Designing a nanobody against a regulator of ribonuclease activity B domain-containing protein

The target is a regulator of ribonuclease activity B domain-containing protein: MISFNLKADEIKSDSDFPDDENGRVLLQMKERGDDLSKPRKIDFVVIFLNHSSAELFASHFKKLGYEVIINNSKTIDTHPWDVIIQKNMIPTHRDITVFEDELGEYAATMSGRTDGWGGFVQQK

The starting nanobody, numbered sequentially along its chain: QVQLQESGGGLVQPGGSLRLSCAASGFGKRPSTMSWVRQAPGEGREWVSSIITRPGTTYYADSVKGRFTIARDNVKNTLYLLMDSLKSDDTAVYYCAKALFYSSNIDEYDYWGQGTQVTVSS

This is the structural model for those sequences.
Amino acid sequence: MISFNLKADEIKSDSDFPDDENGRVLLQMKERGDDLSKPRKIDFVVIFLNHSSAELFASHFKKLGYEVIINNSKTIDTHPWDVIIQKNMIPTHRDITVFEDELGEYAATMSGRTDGWGGFVQQK
Amino acid sequence: QVQLQESGGGLVQPGGSLRLSCAASGFGKRPSTMSWVRQAPGEGREWVSSIITRPGTTYYADSVKGRFTIARDNVKNTLYLLMDSLKSDDTAVYYCAKALFYSSNIDEYDYWGQGTQVTVSS
């Protein structure tokens, strides 16, 4: 039995959880009983070499109405400044990934980059 | 390979101080919850303290608030519990634990260390 439809069926069953980093994280959340249909505050991390870039990036998102936290994480030697953008959202793969891409594109103009996201599990 | 390893336990007199360490390795940098949980002989596990790794928000059980301090060194990827004004009630095995995501529920912690014994007695 040789079937290219096995691959298609697997892709269709994984459509809400594509086989990328965000899809795997979201699937793990669901497997723990997270009700992914519920909105929650998501922390998006963006990292920078210097404080002034972090401040400019943060100022931009504060003006757009986001809650923003700047912190010196010391986690990455080359990018020690964290900017945490907090967004209340339903965490779908598409909306997480689209927002990460927006953050990353803007951060890249200041030699910054995204460094993950997180939020609390929501029970049914 | 993901690992948590606690150290710094020992015997201390009431009113004394102790610093526990938890070396974490093999984890990604995604924001998550790291916690201290303790278990006295014959008791269930008791949550002690948590930190959200970014931005570093801390939480404490009422029984330890004002006496214990949780902290994290992001460079060393090490979690600490600074314990002051220790009482006999604080005698327990202290575990470091980590959830892959934010969690306020012990049952949702994904990784656990082996524990370090703290004994407070005169």
């Amino acid at each position: 039995m040789i079937s290219f439809n096995l691959k298609a069926d697997e892709i269709k069953s994984d459509s809400d959880f594509p086989d990328d980093e965000n899809g795997r994280v979201l699937l793990q959340m669901k497997e723990r009983g997270d009700d992914l249909s519920k909105p929650r505050k998501i922390d998006f991390v963006v990292i920078f070499l210097n404080h002034s870039s972090a401040e400019l990036f943060a100022s931009h998102f504060k003006k757009l109405g986001y809650e923003v936290i700047i912190n010196n994480s010391k986690t990455i030697d080359t990018h020690p400044w964290d900017v945490i953008i907090q967004k209340n959202m339903i965490p779908t793969h598409r909306d997480i990934t689209v927002f990460e891409d927006e953050l990353g594109e803007y951060a890249a103009t200041m030699s910054g980059r995204t460094d993950g996201w997180g939020g609390f599990v929501q029970q049914k | 390979q993901v690992q948590l390893q606690e150290s710094g336990g020992g015997l201390v007199q009431p009113g004394g101080s102790l610093r526990l360490s938890c070396a974490a390795s093999g984890f990604g940098k995604r924001p998550s919850t790291m916690s201290w949980v303790r278990q006295a002989p014959g008791e269930g596990r008791e949550w002690v303290s948590s930190i959200i790794t970014r931005p570093g928000t801390t939480y404490y059980a009422d029984s330890v608030k004002g006496r214990f301090t949780i902290a994290r060194d992001n460079v060393k990827n090490t979690l600490y519990l600074l314990m002051d004004s220790l009482k006999s009630d604080d005698t327990a095995v202290y575990y470091c634990a980590k959830a892959l995501f934010y969690s306020s529920n012990i049952d949702e912690y994904d990784y656990w260390g082996q524990g370090t014994q703290v004994t407070v007695s005169s």

All structures and outcomes here are computational predictions, not measurements.

1. Problem: Does F101S in CDR3 leave predicted affinity intact? Solution: No, it drops. F101 rests against the target's helical Q28, M29 and R32, whereas the serine variant cannot be placed reliably. Serine is probably too small and polar to cover this patch. The starting design remains the incumbent.

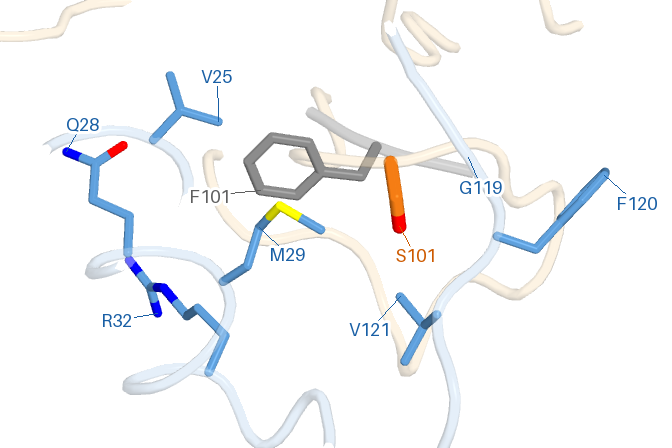
F101S near target Q28, M29 and R32, with the old side chain gray, the new one orange and target residues blue. The close-ups each come from a single predicted structure, whose polar contacts are dashed; some don't hold up in repeat predictions, and the text doesn't count them.

2. Problem: Does R30L in CDR1 weaken predicted binding? Solution: Yes, greatly, so it is dropped. R30 forms a salt bridge with target E21, lies against V25 and W117, and hydrogen-bonds to the W117 backbone. Leucine's side chain cannot make the polar links, which may explain why no convincing complex emerges.

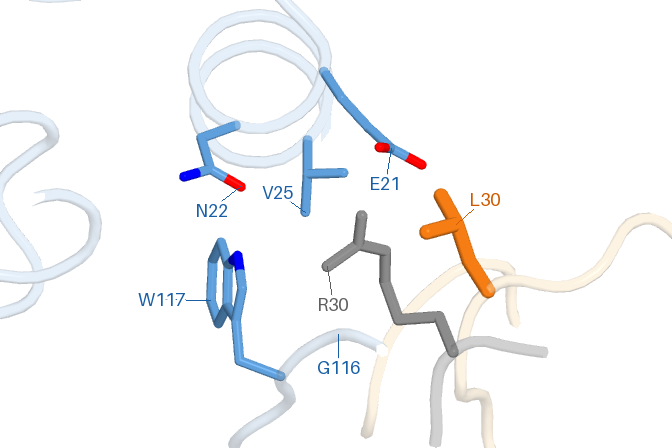
R30L beside target E21, V25 and W117.

3. Problem: Is the CDR3 variant E108Q a poorer predicted binder than the incumbent? Solution: No, a better one, and it is kept. A hydrogen bond to target Q123 gives way to one with the target's R32 backbone, plus contact with its V121. Binder Y102 gains a backbone bond to V121, while binder R54 leaves target V45. A neutral amide may suit this spot better than a charge.

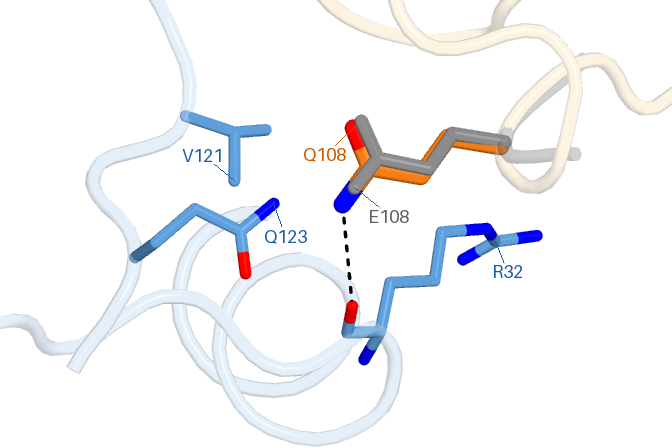
E108Q with target R32, V121 and Q123.

4. Problem: Do K29E, R54A and D110W, one in each CDR, preserve modelled affinity? Solution: No, it falls sharply, and the incumbent stays. Beforehand, K29 touches target T75 and I76, R54 pairs with target D82 and D115, and D110 pairs with target R32. The variant has no dependable pose. Lost salt bridges are a plausible cause, but no replacement can be singled out.

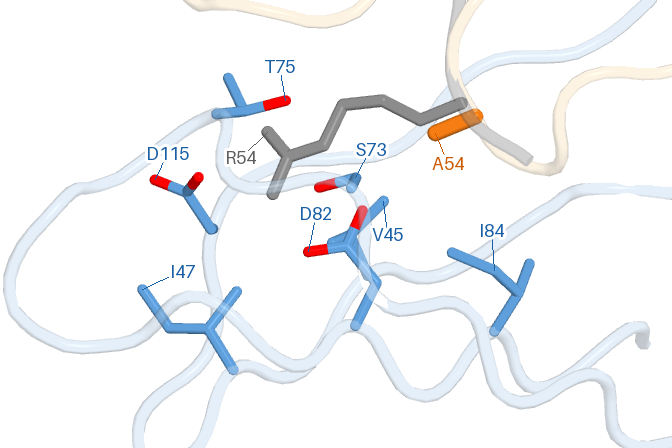
R54A laid onto the earlier design's pose, near target T75, D82 and D115.

5. Problem: Is T58I in CDR2 expected to weaken binding? Solution: No, to strengthen it, and it carries forward. Neither side chain steadily touches the target, so direct contacts do not explain the gain. Elsewhere, binder Y102 adds a backbone bond to target G119, and binder D110 settles against target R32, perhaps through a subtle loop adjustment.

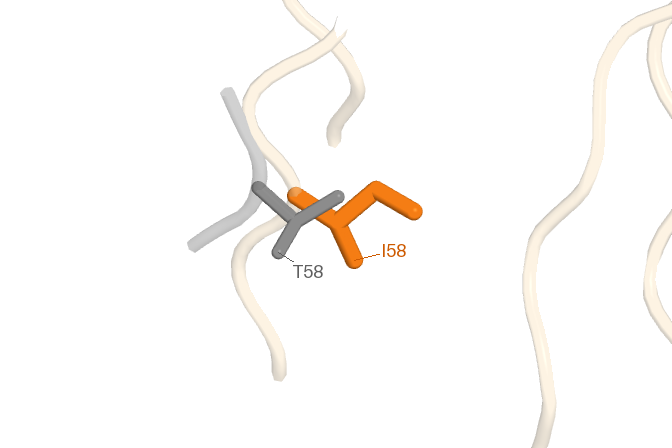
T58I, with no target residue close enough to draw.

6. Problem: Is the variant with R30Y and N105D a poorer predicted binder? Solution: Yes, and it is set aside. Tyrosine spreads over target E21, V25, G116 and W117 and hydrogen-bonds to N22, but forfeits the E21 salt bridge. In CDR3, position 105 loses its faint touch on target Q123. Binder K29 and R54 also leave target T75, so the losses may outweigh the added packing.

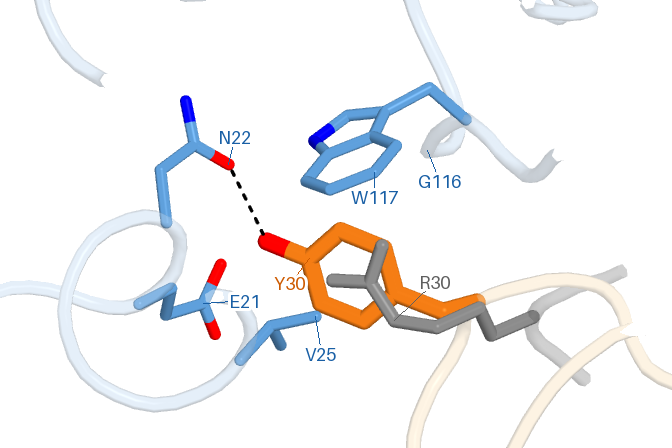
R30Y among target E21, N22, V25 and W117.

7. Problem: Does computed affinity hold with S103K in CDR3? Solution: No, it drops steeply, and serine stays. S103 only grazes target F120, yet the lysine variant finds no trustworthy placement. So light a contact does not explain the loss; a long, charged side chain may crowd the interface or distort the loop.

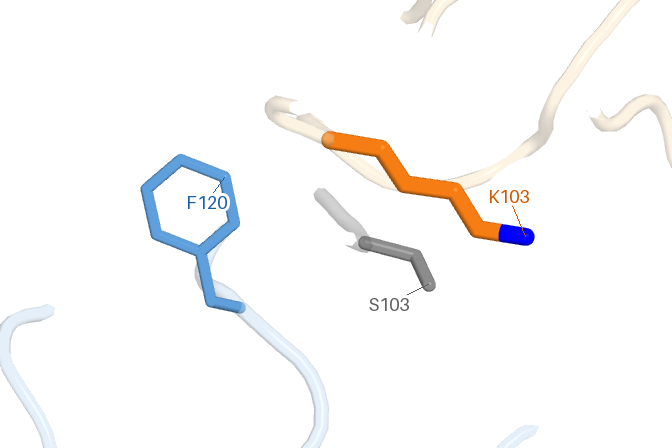
S103K beside target F120.

8. Problem: Do K29R and F101L make a weaker binder in the prediction? Solution: No, a stronger one, and both are adopted. R29 gives up lysine's hydrogen bond to the target's T75 backbone but gains contact with its I76 and a salt bridge with its D115. L101 keeps target M29, exchanging V25 and Q28 for G118. Either the charge pairing or the smaller hydrophobe could be responsible.

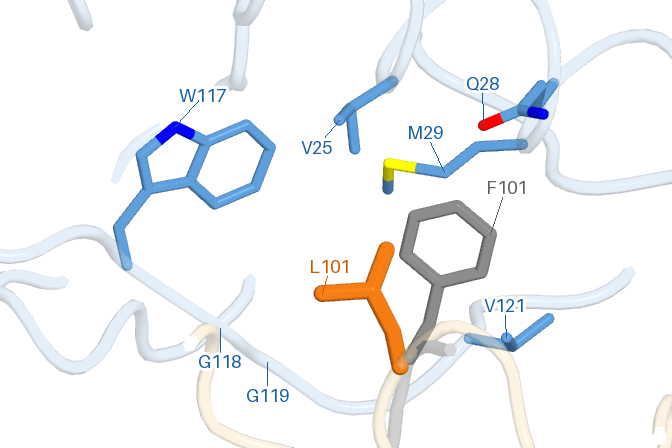
F101L near target V25, Q28, M29 and G118.

9. Problem: Is the variant with R29Q, R54G and L101Y expected to bind more poorly than the incumbent? Solution: Yes, so it is discarded. Q29 and G54 scarcely reach the target, giving up the arginines' salt bridges to its D82 and D115 patch. Y101 spans target Q28, M29, R32 and V121, but that broader contact apparently cannot compensate.

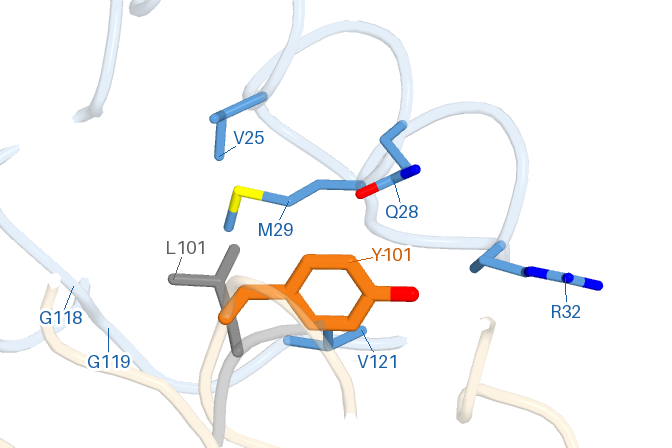
L101Y near target Q28, M29, R32 and V121.

10. Problem: Does R30D leave predicted affinity intact? Solution: No, it plunges, and arginine stays. The variant yields no reliable complex. Aspartate puts a negative charge where arginine pairs with target E21, and is probably also too short to reproduce the contacts with target V25 and W117.

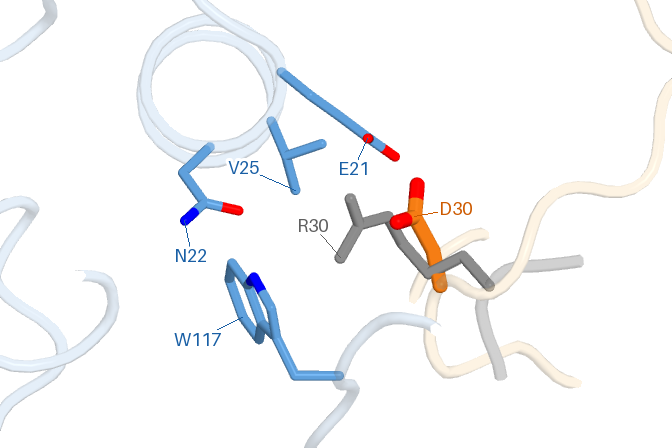
R30D laid onto the earlier design's pose, near target E21, V25 and W117.

11. Problem: Do P31I in CDR1 and S104W in CDR3 weaken modelled binding? Solution: Yes, severely, and neither is kept. I31 retains proline's contacts with target V45 and W117, and W104 leans on target F120, which serine only brushes. However, the nanobody shifts: its R54 finds target D77, but its R29 leaves target T75 and I76, and its R30 leaves target V25. Added bulk or lost proline rigidity may be responsible.

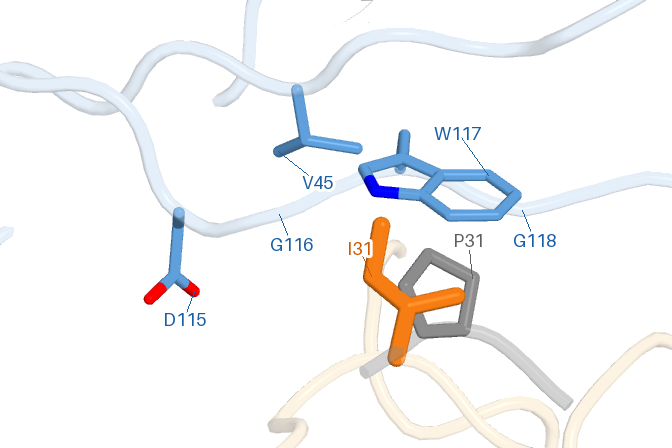
P31I beside target V45, G116 and W117.

12. Problem: Is the variant with N105D alone a poorer predicted binder? Solution: No, a roughly equivalent one, and the incumbent stands. Both side chains merely skim target Q123, so charge seems to matter little here. This points to R30Y as the likelier cause of the loss in round 6.

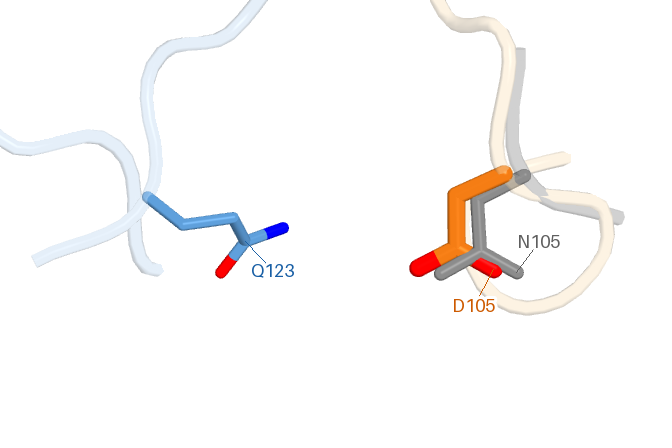
N105D beside target Q123.

13. Problem: Do L101V, S104R and N105D leave computed affinity unchanged? Solution: No, it actually increases, and all three carry forward. V101 keeps target M29 and trades G118 for V121, while positions 104 and 105 remain peripheral. Binder P31, I52 and Q108 gain contacts with target G116, F120 and R32, respectively, although binder R30 loses its salt bridge to target E21. The benefit may lie in the overall fit.

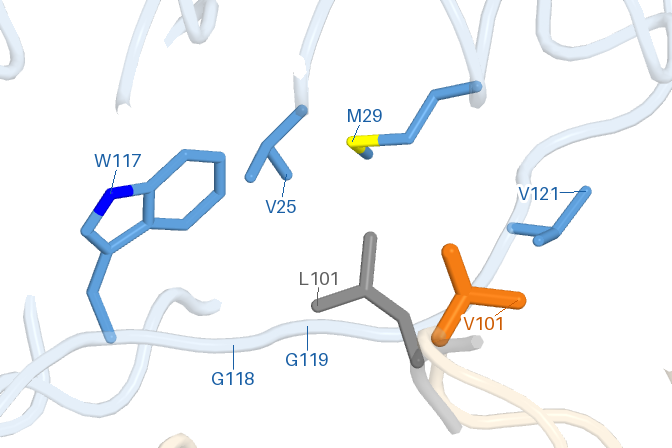
L101V near target M29, G118 and V121.

14. Problem: Are Y102L and Q108W in CDR3 predicted to weaken binding? Solution: Yes, and both are dropped. Leucine still lies along target G118 to F120, but loses tyrosine's hydrogen bonds to target D43 and the G119 backbone. W108, like glutamine, bonds to target R32, and adds packing around it. Losing tyrosine's bonds is a plausible cause, though tryptophan may contribute.

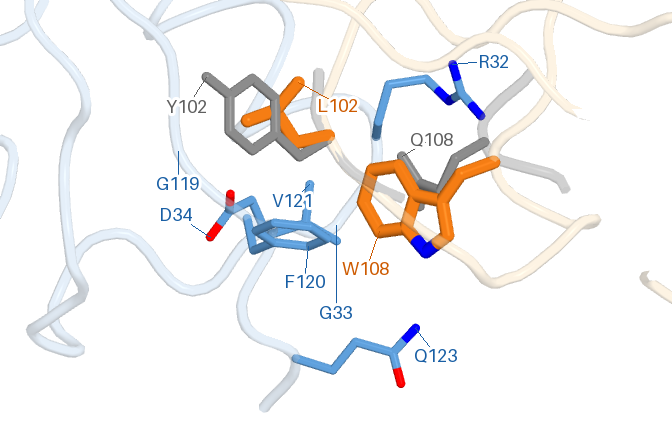
Y102L and Q108W with target R32, G119, F120 and V121.

15. Problem: Is the variant with R29K, R30Y and D107I a poorer modelled binder than the incumbent? Solution: Yes, far poorer, and it is rejected. In the incumbent, R29 pairs with target D115, R30 bonds to the target's W117 backbone, and D107 in CDR3 hardly meets target R32. The variant has no credible pose. Changing neighbouring arginines together may unseat CDR1, though D107I could also disturb CDR3.

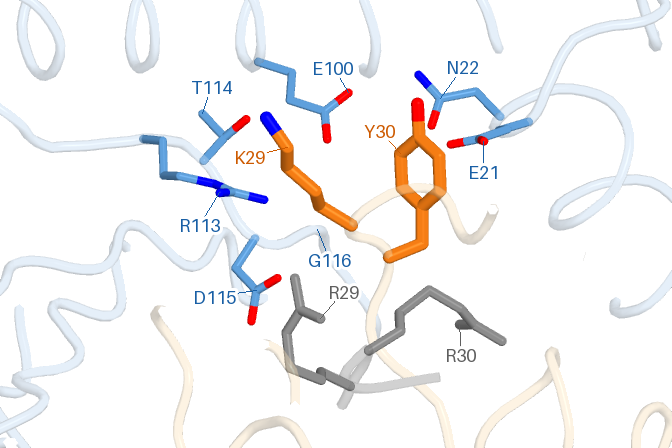
R30Y and R29K with target E21, N22, D115 and G116.

16. Problem: Do R30W, R104K and D110I preserve predicted affinity? Solution: Yes, approximately, so the incumbent remains. Tryptophan keeps arginine's bond to the target's W117 backbone and packs more broadly. Meanwhile, I110 loses the salt bridge to target R32, K104 makes no lasting contact, and binder R29 sits near the like-charged target R113. Gains and losses may cancel.

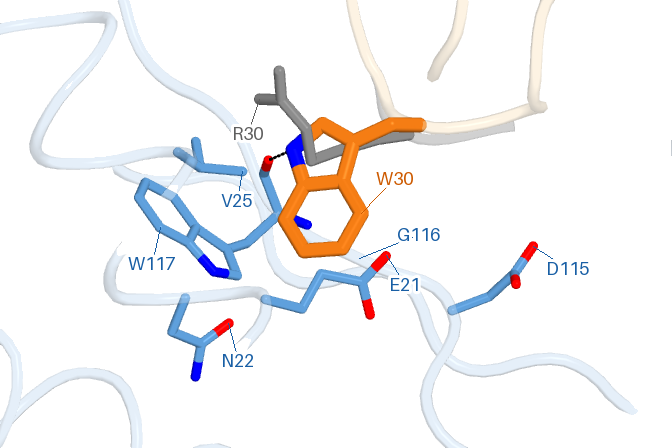
R30W among target E21, V25, G116 and W117.

17. Problem: Do R29Q, Y109D and D110P weaken computed binding? Solution: Yes, greatly, and none is kept. Q29 and P110 lose the salt bridges to target D115 and R32, and the binder's framework N74 and V75 lose contacts with target S73 and K74. D109, unlike tyrosine, bonds through its backbone to target R32, apparently too little to compensate. Proline may also strain CDR3.

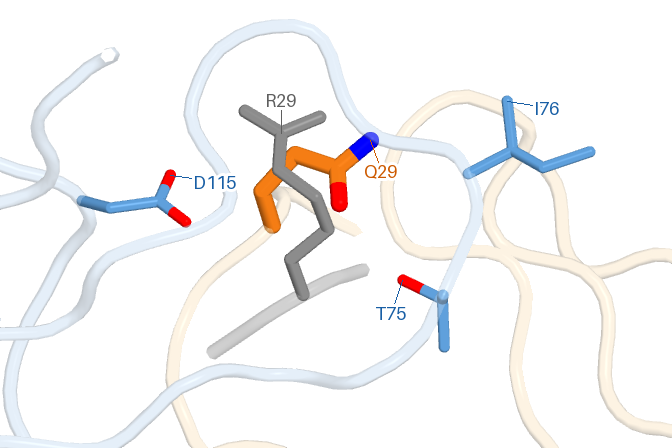
R29Q near target T75, I76 and D115.

18. Problem: Is the Y102D variant a poorer predicted binder? Solution: Yes, much poorer, and tyrosine stays. Y102 hydrogen-bonds to target D43, lies along G118 to F120, and pairs backbones with G119 and V121. With aspartate, no convincing placement emerges, probably because the ring's packing is gone and the new charge repels target D43.

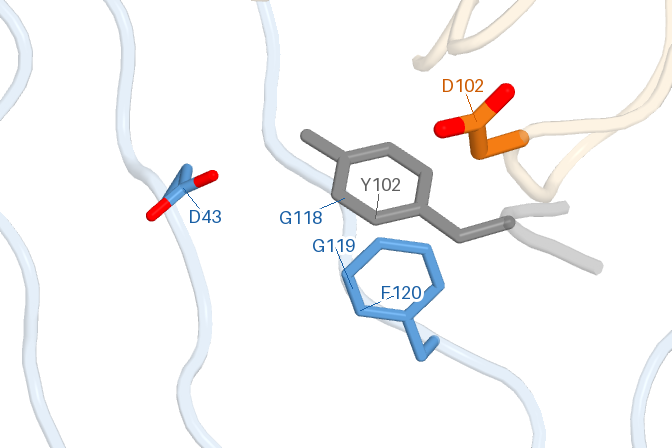
Y102D beside target D43, G118, G119 and F120.

The best design comes from round 13 and is predicted to bind far better than the start. It carries K29R, T58I, F101V, S104R, N105D and E108Q: QVQLQESGGGLVQPGGSLRLSCAASGFGRRPSTMSWVRQAPGEGREWVSSIITRPGTIYYADSVKGRFTIARDNVKNTLYLLMDSLKSDDTAVYYCAKALVYSRDIDQYDYWGQGTQVTVSS

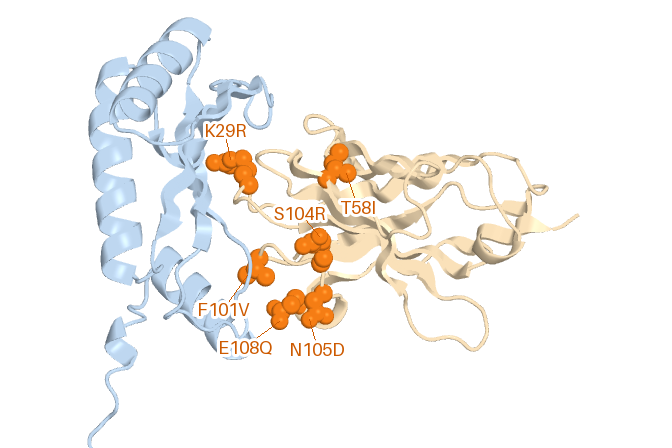
The final complex, with the target pale blue, the binder pale orange and side chains that differ from the start as orange spheres.

The predictions favor a binder that matches this target's charges while covering its exposed strand and neighbouring helix. Arginines at binder positions 29 and 54 meet the acidic patch of target D82 and D115, and binder D110 meets target R32. Tyrosine at 102 supplies both a ring for the target's G118 to F120 stretch and a hydrogen bond to its D43. Position 30 seems to need a large side chain that bonds to the target's W117 backbone: arginine, or perhaps tryptophan, with the E21 salt bridge dispensable.

At binder position 101, the predictions favor a hydrophobe against target M29, and valine suffices. They also favor glutamine over glutamate at 108 and, apparently indirectly, isoleucine at 58. They disfavor leucine or aspartate at 30, serine at 101, aspartate at 102 and lysine at 103. Combined replacements suggest, less firmly, avoiding tyrosine at 30, the loss of R54, and bulky hydrophobes at 31 and 104 together.